Engineer: The target is a bacterial acylphosphatase: MLALRFTIQGRVQGVGFRYFVLHHARQLGVKGFVKNLPDGSVLVEAVGNEESVYSLMDLCRQGPPRARITGFLVNDALYTDYEDFIIK

The starting antibody Fv, numbered sequentially along each chain, is: VH: EVQLVESGGGLVQPGGSLRLSCAASGFTISDYYTHWVRQSPGKGLEWVARINLEKDDTRYADSVKGRFTISADTSKNTAYLQMNSLRAEDTAIYYCSRQEFSGNNILDYWGQGTLVTVSS VL: DIQMTQSPILLSASVGDRVTITCRASQDIFQNLAWYQQRTNGSPRLLIYSASNLQSGVPSRFSGSRSGTDFTLTISSLQPEDEADYYCQQTLRLLLTFGAGTKVEIK

Backbone model:
Amino acid sequence: MLALRFTIQGRVQGVGFRYFVLHHARQLGVKGFVKNLPDGSVLVEAVGNEESVYSLMDLCRQGPPRARITGFLVNDALYTDYEDFIIK
Amino acid sequence: EVQLVESGGGLVQPGGSLRLSCAASGFTISDYYTHWVRQSPGKGLEWVARINLEKDDTRYADSVKGRFTISADTSKNTAYLQMNSLRAEDTAIYYCSRQEFSGNNILDYWGQGTLVTVSS
Amino acid sequence: DIQMTQSPILLSASVGDRVTITCRASQDIFQNLAWYQQRTNGSPRLLIYSASNLQSGVPSRFSGSRSGTDFTLTISSLQPEDEADYYCQQTLRLLLTFGAGTKVEIK
Repeated sequence: MLALRFTIQGRVQGVGFRYFVLHHARQLGVKGFVKNLPDGSVLVEAVGNEESVYSLMDLCRQGPPRARITGFLVNDALYTDYEDFIIK
Repeated sequence: EVQLVESGGGLVQPGGSLRLSCAASGFTISDYYTHWVRQSPGKGLEWVARINLEKDDTRYADSVKGRFTISADTSKNTAYLQMNSLRAEDTAIYYCSRQEFSGNNILDYWGQGTLVTVSS
Repeated sequence: DIQMTQSPILLSASVGDRVTITCRASQDIFQNLAWYQQRTNGSPRLLIYSASNLQSGVPSRFSGSRSGTDFTLTISSLQPEDEADYYCQQTLRLLLTFGAGTKVEIK
């Protein structure tokens, strides 16, 4: 099990980023959430098996076609028992 | 102010065991990640293990998984690396280092290191 | 794994010279790069974090920059005490990985 938090910086809001994350997280069986932050970044919290969480991270580093990612931060997250992956 | 002091290194035969200690002062180890990183002439700097005392979580490099165990005793403000089934390629200077919870994997303070030599 | 390739392996320069050391990541790590200094018989010391941020207590002659996956450590005016090995480290994810190092010598 792995629990990570990604903060994705750049031109990343209003480009379909949250739906991109939701789609891939559900395909990978990763639980957690994605949300837009007031500073223009996107926050993802991902909990699941290590291979799946790292796969989601790699997809987030690419982002959807319209995104321009200029920064990417990774931190540990708590092992919260999420039921699903949601957009907040 | 902030200091990490490693100890417990020495000469050991292949297949042997050693326990390294990392005594911390100037900060509380449960407020930080603690890492072990080793340095050898052939492989340079190589990350070994991390402990997160807040989540009771440990992580290991593939080369040491199953053989090494990172732990800590918060009452002694000390982290440990138990090294079992030692091999010649484990020969290195072993450093402990700390990382802030809110930072990326940035190792802001390092100890002076302790030498481990695995040789027959 | 994310590989970090440093160059040059060895750099010989005079006091007062501008010195540049480069590090290339095998994948996009964005700003997640740290630089360390290790003097002879010493342990690593953090110089730069997040590619360009100077750690507290580090002289201002040290600076870092990023262009894509290429990172540069610059010493604007080399001092005798800067004779050391320099390492980059990707800080994006475990497993942590380091460059092989650059030795800076004073002529």

Analyst: Every structure and mutation effect here is computed by a model, not measured.

Engineer: The first step is VL Leu94Asn, in CDR-L3, where the leucine grazes target Tyr54. I only have budget for better binders. Does it qualify?

Analyst: It doesn't; predicted binding goes down, so the starting design remains the reference. The asparagine's backbone hydrogen-bonds to target Tyr54, but the contacts don't explain the decline.

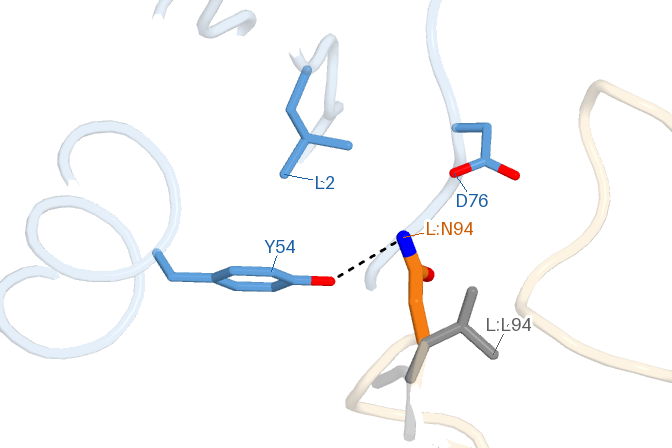
VL Leu94Asn, with the old side chain gray, the new one orange, and target Leu2, Tyr54 and Asp76 blue. Dashes in these pictures mark polar contacts in a single prediction; the description keeps to bonds found in a majority of the models.

Engineer: VH Asn52, in CDR-H2, lightly touches target Asp76. Would Asn52Leu be worth keeping?

Analyst: Yes, predicted binding improves greatly, and this becomes the reference. The leucine makes no steady target contact, but VH Phe101 now rests against target Ala77 and Leu78, and the VH Ser102 backbone bonds to target Asn75. The benefit may come from positioning CDR-H3.

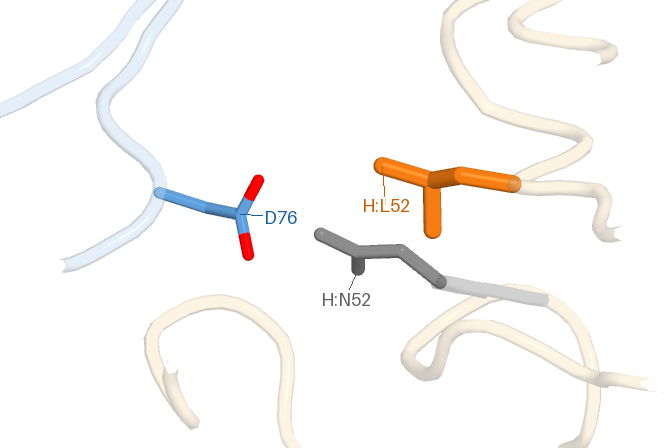
VH Asn52Leu beside target Asp76.

Engineer: VH Arg50, also in CDR-H2, forms a salt bridge with target Asp76. Predict how Arg50Asn affects complex formation.

Analyst: It is predicted to be strongly disfavoured. Asparagine makes no lasting contact, and VH Asn104 loses its bond to the backbone of target Val74. The aspartate probably needs arginine's reach and charge.

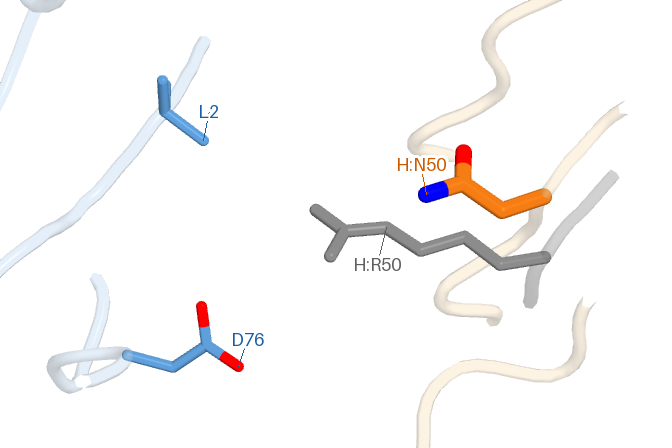
VH Arg50Asn with target Leu2 and Asp76.

Engineer: VH Phe101, in CDR-H3, lies against target Ala77 and Leu78. Is Phe101Met an improvement?

Analyst: Yes, a predicted improvement, and the new reference. Methionine only brushes target Asp76, while VH Ser102 takes up contact with target Leu78. A flexible side chain may let the loop settle better.

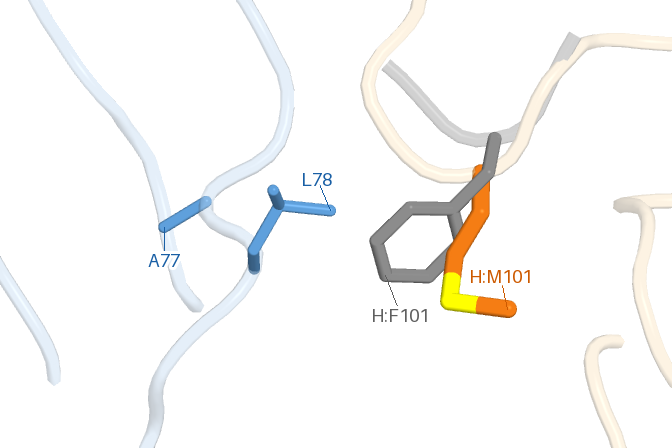
VH Phe101Met with target Ala77 and Leu78.

Engineer: VH Leu52 has no steady target contact. Does reverting it with Leu52Asn give the target a stronger partner?

Analyst: No, a much weaker one in the model. Asparagine hydrogen-bonds to target Asp76, but VH Gly103 loses its backbone bond to that residue and VH Ser102 leaves target Leu78. This again suggests that leucine supports CDR-H3.

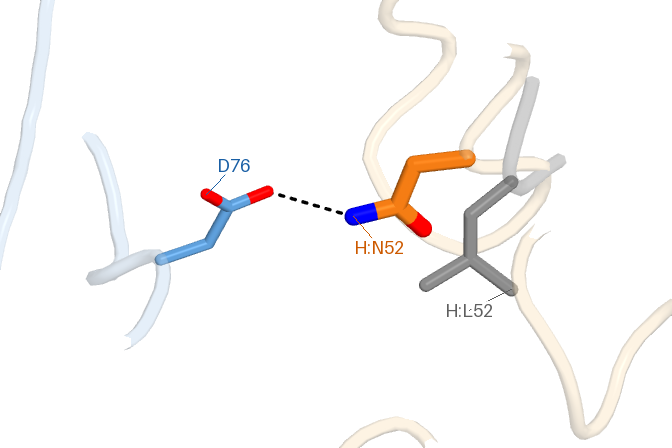
VH Leu52Asn near target Asp76, with the old binder laid onto the new pose.

Engineer: VL Phe30, in CDR-L1, covers target Arg61 and Ile69 through Phe72. How does Phe30Trp alter the interaction?

Analyst: The modelled interaction is sharply diminished. Tryptophan keeps target Ile69 through Phe72 but loses Arg61, and the bond between VH Gly103 and target Asp76 disappears. The larger ring may shift the binder's seating.

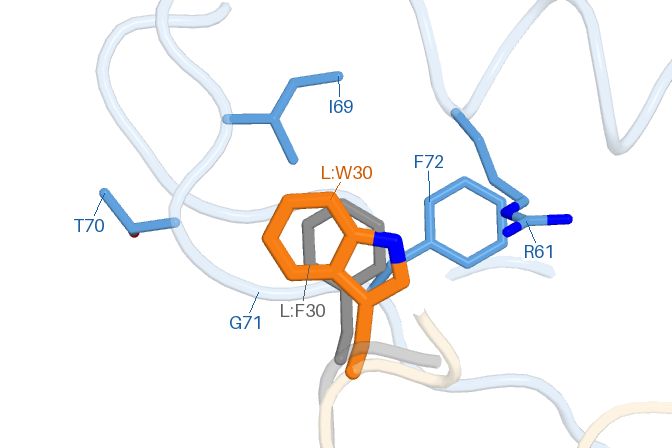
VL Phe30Trp with target Arg61 and Ile69 through Phe72.

Engineer: VH Ser102, in CDR-H3, touches target Leu78. Does Ser102Phe earn a place in my budget?

Analyst: It doesn't; predicted binding is flat, so serine stays. Phenylalanine contacts target Ala77 and Leu78, and its backbone bonds to target Asn75. Extra bulk seems merely tolerated here.

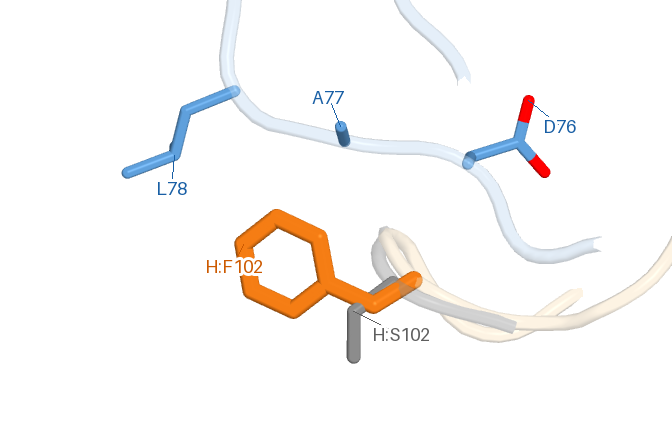
VH Ser102Phe with target Asp76, Ala77 and Leu78.

Engineer: VH Asn105, in the same loop, grazes target Asp76. Would Asn105Arg be worth adopting?

Analyst: Not especially; expected binding barely changes. Arginine forms a salt bridge with target Asp76 and a hydrogen bond to target Tyr54. However, VL Gln27 and Leu92 lose target Arg61, which may cancel the gain.

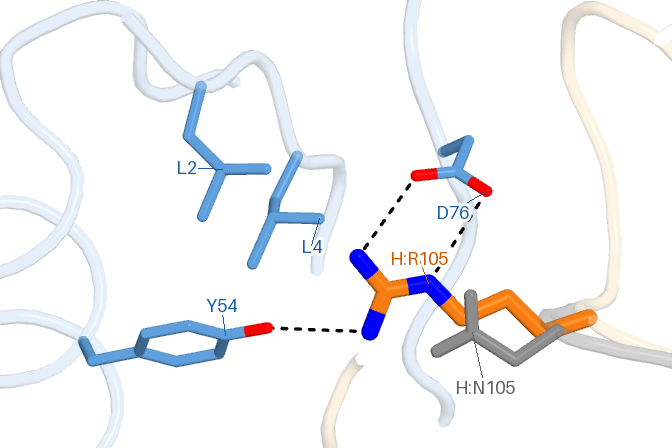
VH Asn105Arg with target Leu2, Leu4, Tyr54 and Asp76.

Engineer: VL Asn32, in CDR-L1, hydrogen-bonds to the backbone of target Phe72 and Val74. What is the forecast for Asn32Phe?

Analyst: Complex formation is predicted to be heavily disfavoured, with no reliable pose from which to read contacts. Phenylalanine's side chain cannot make those bonds and probably crowds the target strand.

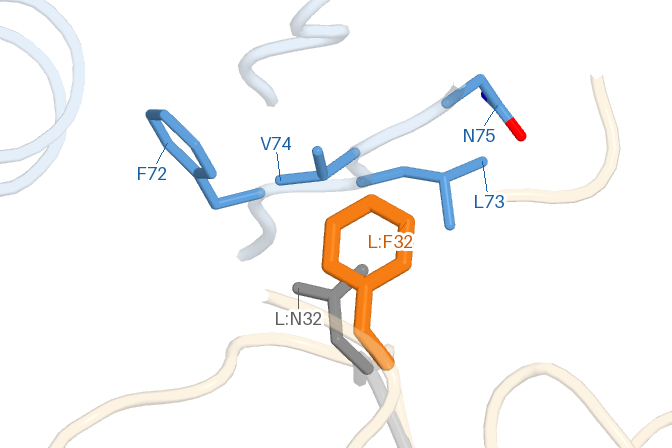
VL Asn32Phe laid onto the earlier design's pose, with target Phe72 through Asn75.

Engineer: VL Leu92, in CDR-L3, sits against target Met57 and Arg61. Does Leu92Asp improve on the reference?

Analyst: No, it is predicted to be on par. Aspartate forms a salt bridge with target Arg61, but VL Gln27 and Asp28 lose their hydrogen bonds to that arginine. It looks like an even trade.

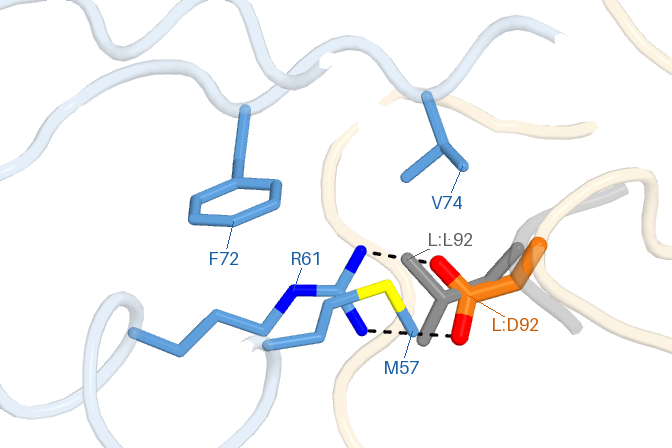
VL Leu92Asp with target Met57, Arg61, Phe72 and Val74.

Engineer: VH Tyr33, in CDR-H1, rests on target Asp76. Does Tyr33Lys make a stronger partner?

Analyst: No, a weaker one by prediction. Lysine forms a salt bridge with target Asp76, but VH Gly103 loses its bond there and VH Ser102 leaves target Leu78. Charge apparently cannot replace the ring.

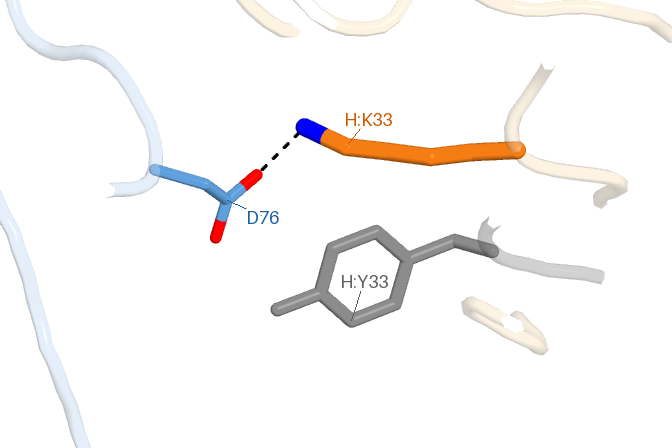
VH Tyr33Lys beside target Asp76.

Engineer: VH Gly103, in CDR-H3, bonds backbone to backbone with target Asp76. State how Gly103Asp alters the interaction.

Analyst: The computed interaction is diminished. That bond survives, though VL Gln31 loses its bond to target Gln9. The loop may need glycine's flexibility, or the added acid may repel target Asp76.

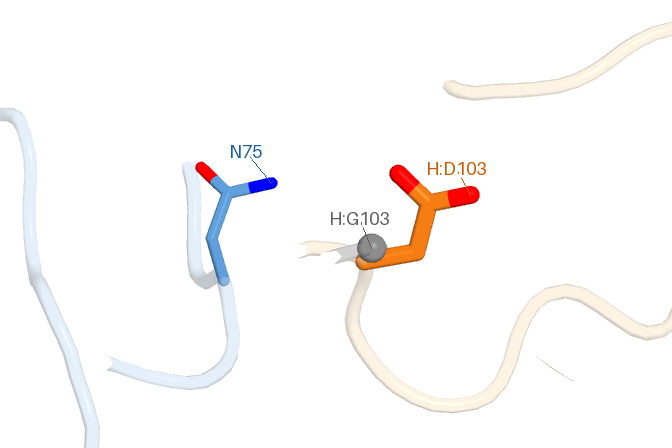
VH Gly103Asp beside target Asn75.

Engineer: VL Gln31, in CDR-L1, hydrogen-bonds to target Gln9 and the Phe72 backbone, and touches target Gly71 and Leu73. Does Gln31Asp qualify for the budget?

Analyst: It doesn't; predicted binding falls. Aspartate loses both bonds and only skims target Gly71 through Leu73, probably because it is shorter and lacks the amide's hydrogen-bond donor.

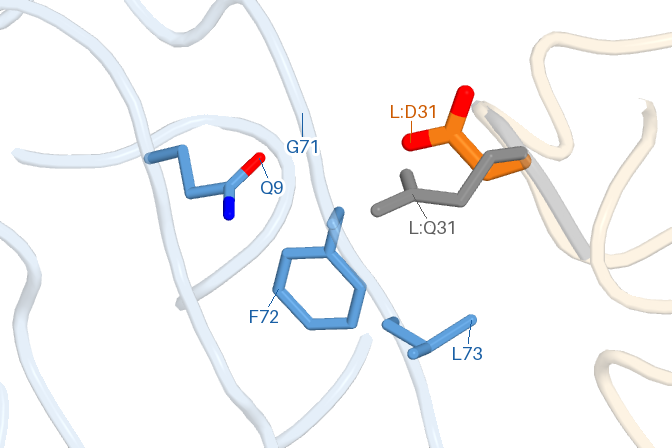
VL Gln31Asp with target Gln9, Gly71, Phe72 and Leu73.

Engineer: Would VL Gln31Tyr, replacing that same link to target Gln9 and Phe72, be worth keeping?

Analyst: No, predicted binding declines steeply, and the model cannot place the binder with confidence. With a smaller and a larger residue both faring worse, glutamine's length and amide seem to matter.

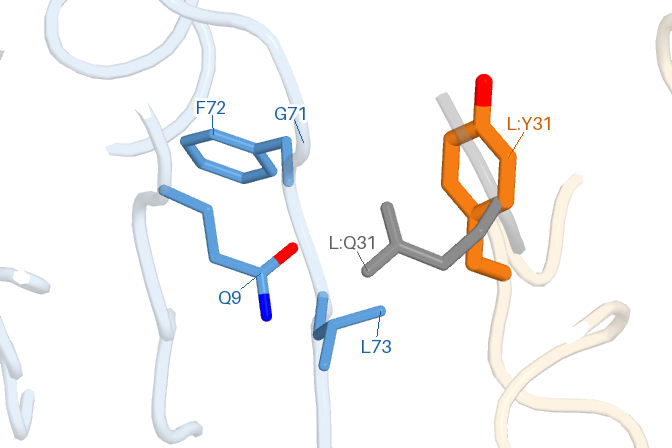
VL Gln31Tyr laid onto the earlier design's pose, with target Gln9, Gly71, Phe72 and Leu73.

Engineer: VH Asn105 still only brushes target Asp76. Predict the outcome of Asn105Phe.

Analyst: Complex formation is predicted to be favoured, and the mutation joins the reference. The ring lies against target Leu4, Val74 and Asp76. VH Tyr33 gains a hydrogen bond to target Asp76, and VH Asn104 gains one to target Asn75. Covering the nonpolar patch probably supplies what asparagine and arginine do not.

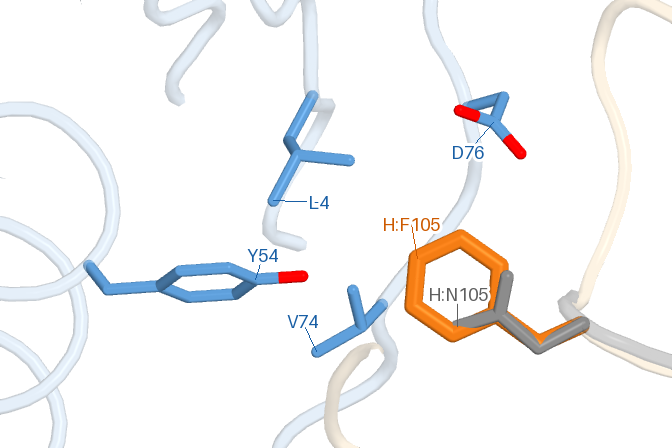
VH Asn105Phe with target Leu4, Tyr54, Val74 and Asp76.

Engineer: VH Tyr33 now both touches and hydrogen-bonds to target Asp76. Is Tyr33Ala an improvement?

Analyst: No, the prediction is a large setback. Alanine has no steady target contact, VH Met101 loses a contact with target Leu78, and VH Gly103 loses its bond to target Asp76. As with lysine, removing the ring seems to unsettle CDR-H3.

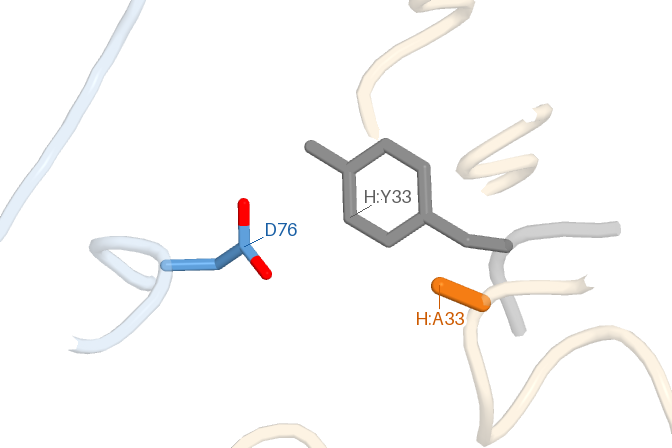
VH Tyr33Ala beside target Asp76.

Engineer: Which design comes out best?

Analyst: VH Asn52Leu/Phe101Met/Asn105Phe, with VL unchanged, is predicted to bind far better than the start, in a confidently modelled pose: VH: EVQLVESGGGLVQPGGSLRLSCAASGFTISDYYTHWVRQSPGKGLEWVARILLEKDDTRYADSVKGRFTISADTSKNTAYLQMNSLRAEDTAIYYCSRQEMSGNFILDYWGQGTLVTVSS VL: DIQMTQSPILLSASVGDRVTITCRASQDIFQNLAWYQQRTNGSPRLLIYSASNLQSGVPSRFSGSRSGTDFTLTISSLQPEDEADYYCQQTLRLLLTFGAGTKVEIK

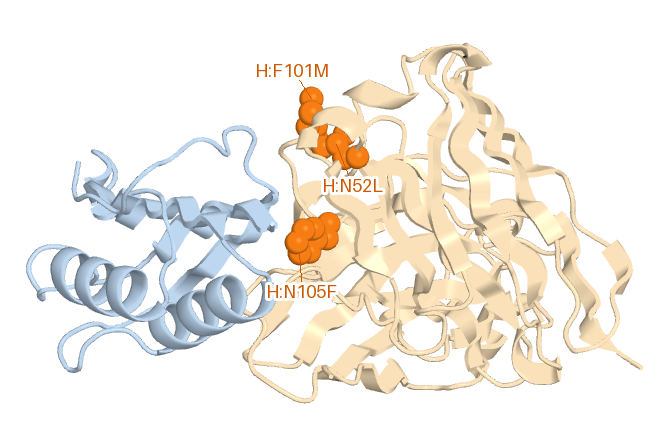
The final complex, with the target pale blue, the binder pale orange and the side chains that differ from the start as orange spheres.

Engineer: What does this target want from a binder?

Analyst: The predictions favour a binder that follows the target strand from Thr70 to Asp76. At one end, VL Phe30 supplies a ring of suitable size, while the amides of VL Gln31 and Asn32 bond to the strand's backbone. At the other, target Asp76 is held by the charge of VH Arg50, the ring and hydroxyl of VH Tyr33, and the backbone of VH Gly103.

The predicted gains come from nonpolar side chains: VH Phe105 over target Leu4 and Val74, flexible VH Met101 by target Leu78, and VH Leu52, which seems to act indirectly. The predictions argue against enlarging the three CDR-L1 residues, placing an acid at VL 31 or VH 103, or giving up VH Tyr33 or Arg50. New salt bridges to target Asp76 or Arg61 bring no predicted gain here, and each comes with contacts lost elsewhere.